Substitutions in a minibinder against a TetR family regulator

The target is a TetR family transcriptional regulator protein from Nostocales.

Target sequence: MSQFACVGLVMLKHLVNSHSEFPATPQNQVRDSSTKKLEVKFDSDRTQQLLENVLQANEQPLPMTAVAKRLGYPKRVLYRHFPELCRAISAEYVKYMKESRIKRIEQCCEQLKQAVRQVYTEGIYPSEAAISRLLAKPGCFRDKKVRAALKAARREISLEP

Starting binder sequence: QSPTMQVMQLFAVMIHMGISRAELRRAQRLIKRVEDPDGKRHMKKNARVAERRLRRRERATGVSQ

All structures and effects on binding described here are computed, and none has been tested in the laboratory.

The first mutant, D38L, replaces an aspartate in helix 3 of the binder. The starting design has no reliably modeled position on the target, so D38 has no assignable partners. The substitution is predicted to be deleterious. The mutant cannot be placed either, and no contact explains the loss.

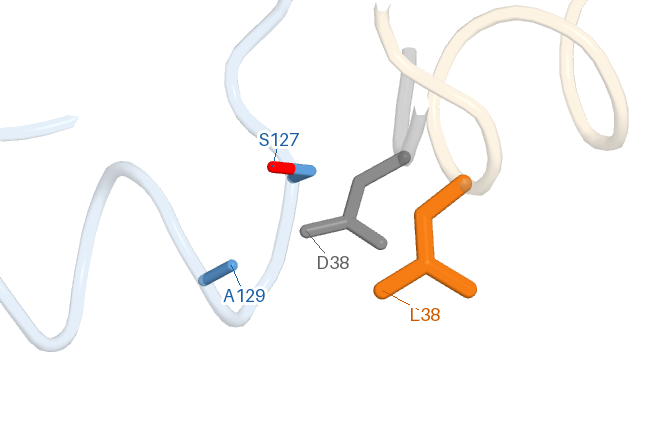
D38L near target S127 and A129, with the old side chain in gray, the new one in orange and target residues in blue. Throughout, dashed lines are the polar contacts of just the one model drawn; some don't hold up in repeat predictions, and the text doesn't count them.

M43I+R53K alters two helix 3 residues of the starting design, both with unknown partners. Predicted affinity decreases. The binding mode remains unresolved, and the two effects cannot be separated.

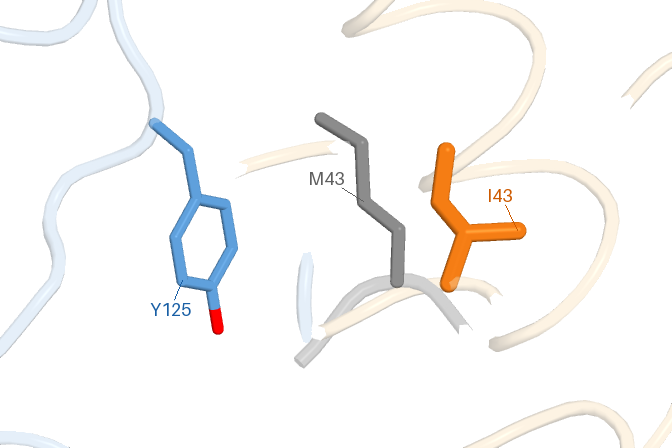
M43I beside target Y125.

D36L+M43I pairs the same isoleucine with a substitution in a binder loop, again with no defined contacts beforehand. This pair is also predicted to be deleterious, and its placement is uncertain. M43I may be a shared liability, but it is not tested alone.

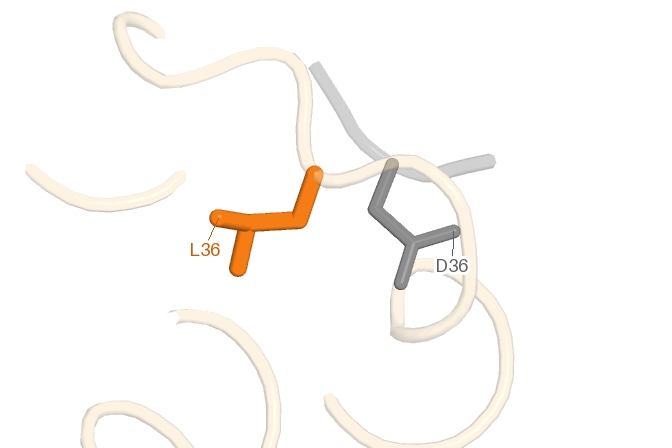
D36L, with the old binder laid onto the new pose and no target residue near enough to draw.

R53E reverses a charge in helix 3, at an arginine with no assignable contacts. Predicted affinity increases, and this mutant becomes the best design so far. The binder now adopts a defined position, yet E53 makes no consistent contact with the target. The benefit may be indirect, perhaps through reduced repulsion within this arginine-rich helix.

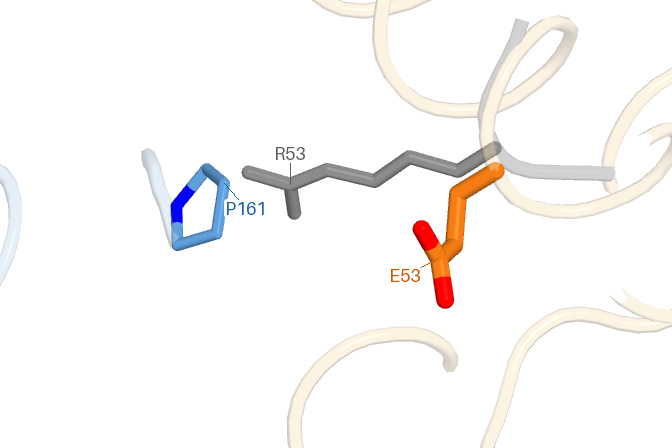
R53E with target P161.

With R53E carried forward, M8H+H42Y changes two contact residues. Binder M8, in helix 1, lies against target Y120, G123, I124, Y125 and L159, while binder H42, in helix 3, rests on Y125. Predicted affinity falls sharply, and the defined binding mode is lost. A polar, rigid histidine probably suits this largely hydrophobic patch less well than methionine, although the larger ring at position 42 may contribute.

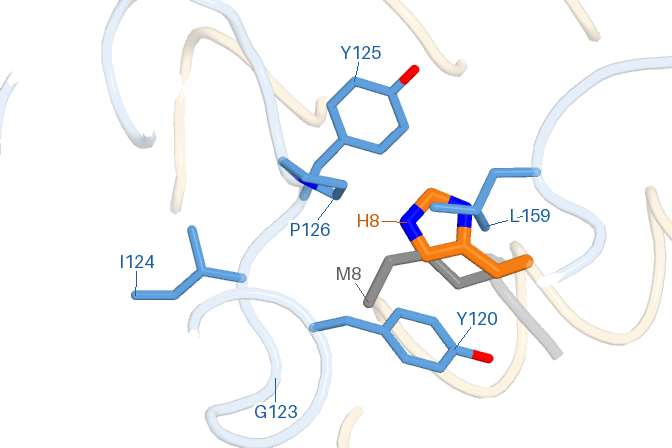
M8H among target Y120, G123, I124, Y125, P126 and L159.

In I15T+N46G, the replaced isoleucine of helix 1 contacts target S158 and E160, and the asparagine of helix 3 hydrogen-bonds to the target backbone at L159. The pair is predicted to be strongly deleterious, leaving no dependable model of the complex. Glycine cannot supply the side-chain hydrogen bond, and both new residues favor helices less, so either could be responsible.

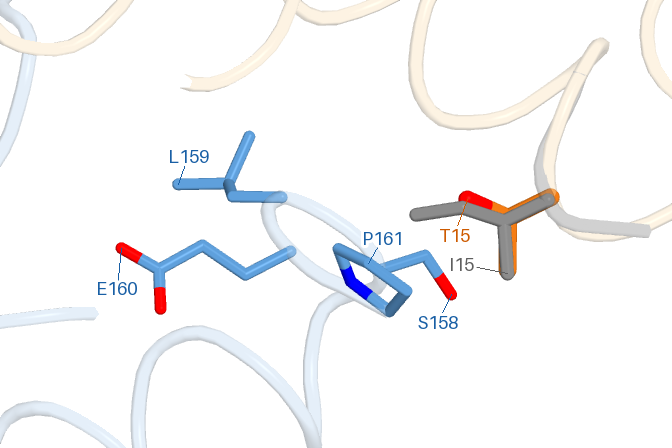
I15T laid onto the earlier design's pose, with target S158, L159, E160 and P161.

N46D changes only the asparagine bonded to the backbone of target L159. Predicted affinity decreases, and the binder's position becomes uncertain. Aspartate has nearly the same shape but lacks the amide donor and brings a negative charge near target E160. Either difference could account for the loss.

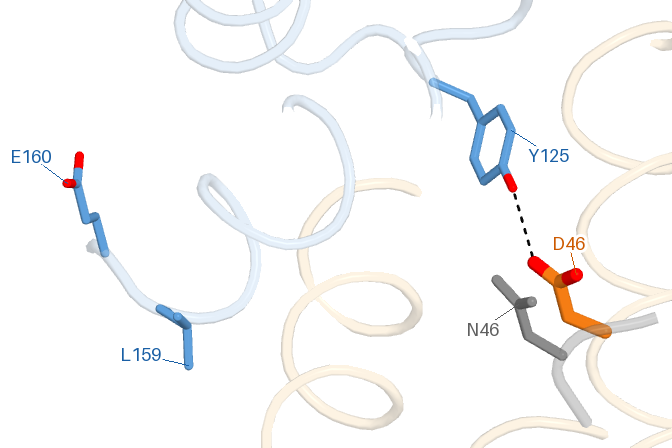
N46D with target Y125, L159 and E160.

D38H replaces an aspartate that only grazes target S127 and A129. A large decrease in predicted affinity follows, and the binder no longer settles in a defined place. Such light contacts do not explain so large an effect, though the aspartate's charge may matter.

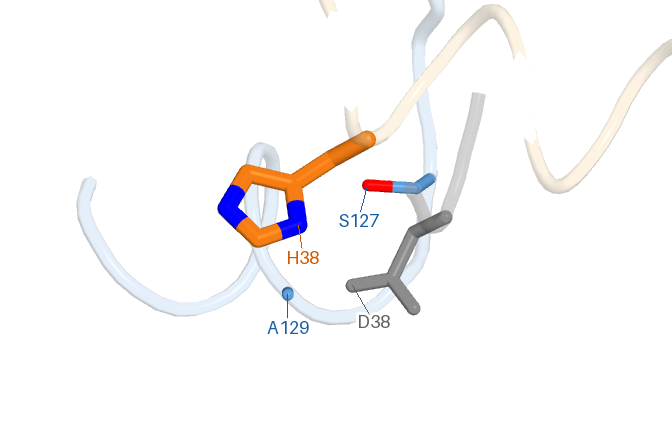
D38H near target S127 and A129.

A12Q lengthens a helix 1 residue that just reaches target S158. The substitution is predicted to be strongly beneficial and joins R53E in the best design so far. Q12 hydrogen-bonds to target Y120 and the backbone of I157, and lies against Y120, S158 and L159. Binder M5 also gains contact with Y120. Glutamine appears to fill space that alanine leaves open while finding partners for its amide.

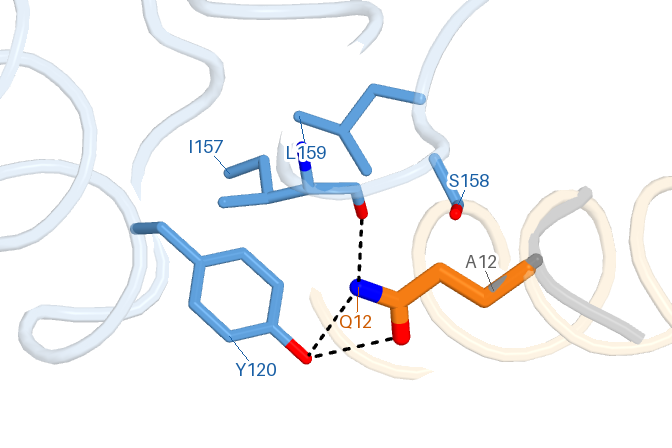
A12Q with target Y120, I157, S158 and L159.

M8F puts an aromatic ring in place of the methionine nestled among target Y120, G123, I124, Y125 and L159. Predicted affinity drops steeply, and the complex is no longer well defined. Both mutants with a ring at position 8 fare poorly, which suggests that hydrophobicity is not enough and the site favors a slender, flexible chain.

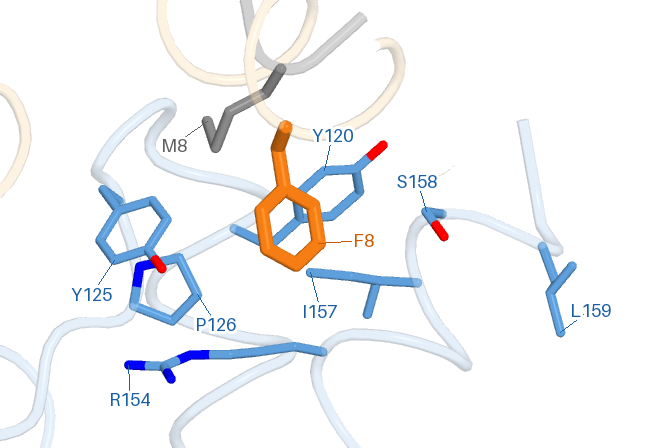
M8F among target Y120, Y125, P126, R154, I157, S158 and L159.

H16F+D36G replaces a helix 1 histidine that touches and hydrogen-bonds to target S158, along with a loop aspartate that has no consistent partner. The combination is predicted to be highly deleterious. No new contacts can be assigned reliably. Phenylalanine's inability to keep the hydrogen bond is a plausible cause, but glycine may also loosen the loop.

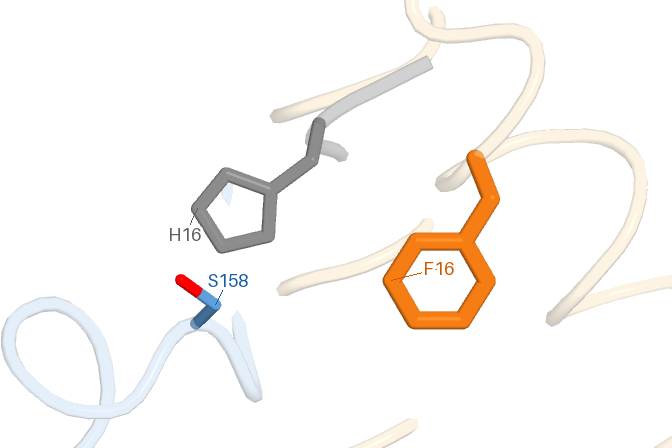
H16F laid onto the earlier design's pose, beside target S158.

M5V+M43L exchanges two binder methionines, M5 against target Y120 and M43 against target Y125. Predicted affinity decreases. L43 still meets Y125, whereas V5 contacts target G123 instead of Y120. Valine may be too short to reach the tyrosine, although a poorer fit of leucine cannot be excluded.

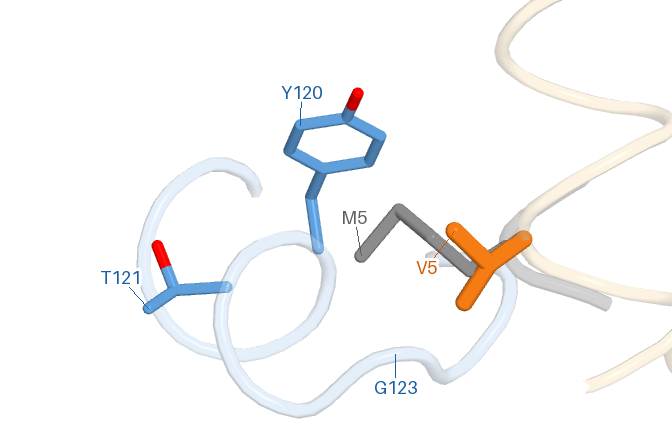
M5V with target Y120, T121 and G123.

F11L+D38N involves two marginal contacts: binder F11, in helix 1, brushes target S158 and L159, and D38 brushes S127 and A129. The predicted loss of affinity is large. L11 retains only the light touch on S158, and N38 keeps both of its own, so the contacts explain little. Removal of the negative charge, common to every substitution tried at position 38, is one possible cause, and lost bulk at position 11 is another.

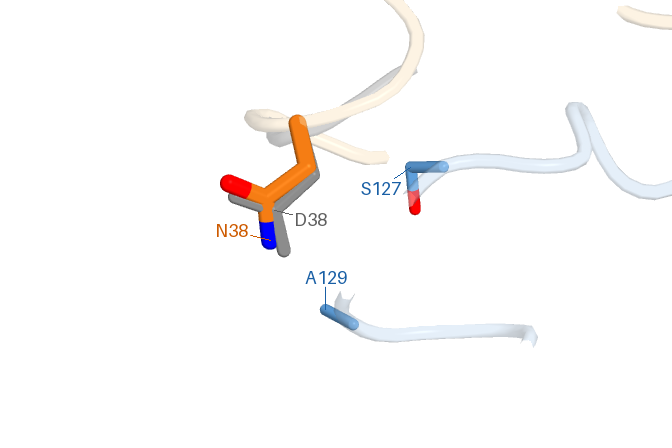
D38N near target S127 and A129.

I15V trims one carbon from the side chain lying against target S158 and E160. It is predicted to be essentially neutral, and the best design so far keeps isoleucine. V15 contacts S158 but not E160, implying that isoleucine's contact with E160 contributes little.

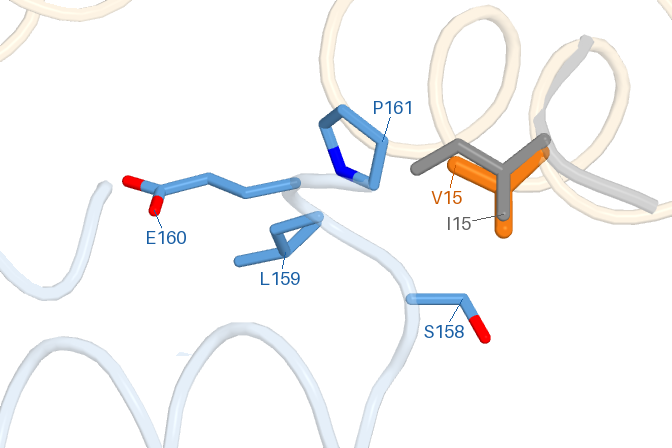
I15V with target S158, L159, E160 and P161.

I15M+H16N replaces that same isoleucine and the neighboring histidine, which touches and hydrogen-bonds to target S158. Predicted affinity increases, and both substitutions are carried forward. M15 spans target S158, E160 and P161, while N16 preserves the hydrogen bond without the packing. Elsewhere, binder D38 settles against target A129, and binder N46 against E160 and P161. Methionine's longer reach may help seat the binder, but neither substitution can be credited alone.

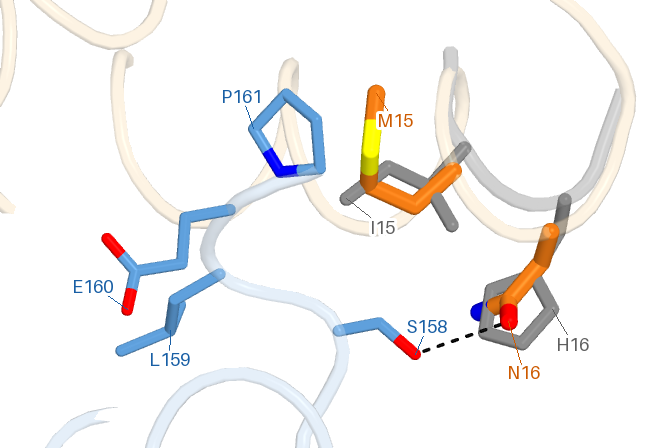
I15M+H16N with target S158, L159, E160 and P161.

F11Y+D36E adds a hydroxyl to the ring that skims target S158 and L159, and lengthens the loop aspartate, which now lightly touches target I124 and Y125. The pair is predicted to be strongly deleterious. The mutant cannot be positioned with confidence, and the slight original contacts offer no clear reason. The hydroxyl may be poorly accommodated, or the loop may be disturbed.

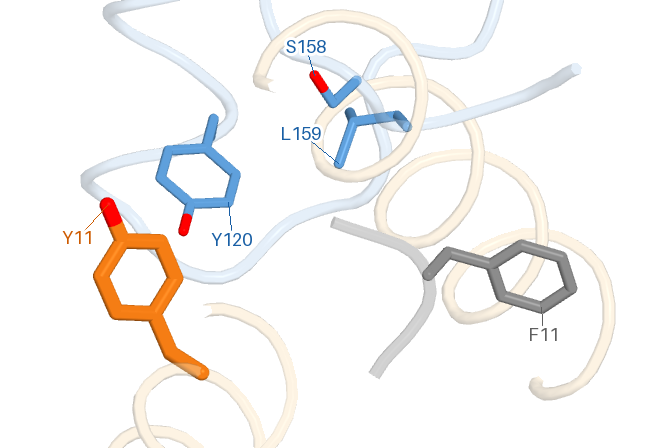
F11Y laid onto the earlier design's pose, with target Y120, S158 and L159.

The best design overall is A12Q+I15M+H16N+R53E, with a confidently modeled interface and a predicted affinity far above that of the starting binder.

Final binder sequence: QSPTMQVMQLFQVMMNMGISRAELRRAQRLIKRVEDPDGKRHMKKNARVAERELRRRERATGVSQ

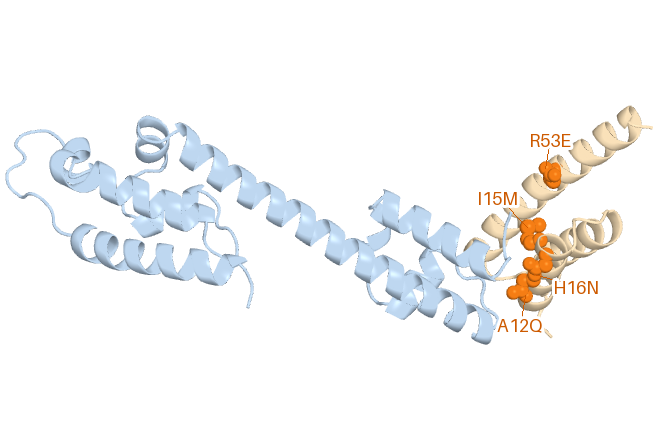
The final complex, with the target in pale blue, the binder in pale orange and side chains that differ from the start as orange spheres.

The predictions favor a binder that uses helices 1 and 3 to engage two target segments, Y120 to A129 and I157 to P161. In helix 1, they favor a flexible hydrophobic methionine at position 8 and a glutamine at position 12 whose hydrogen bonds bridge the segments. Around these, binder T4 meets target I124 and Y125, M5 reaches Y120, M15 extends to P161, and a polar residue at position 16 bonds to S158. In helix 3, binder H42 and M43 lie against target Y125, and V49 against P161. A neutral amide suits position 46, which in the final model hydrogen-bonds to Y125. Aspartate at 38 and glutamate at 53 are preferred despite little or no direct contact.

The predictions argue against rings at position 8, an acid at 46 and replacement of D38. Less certainly, because the evidence comes from paired substitutions, they also discourage shortening M5, removing the hydrogen bond at position 16, and altering F11, D36, H42 or M43.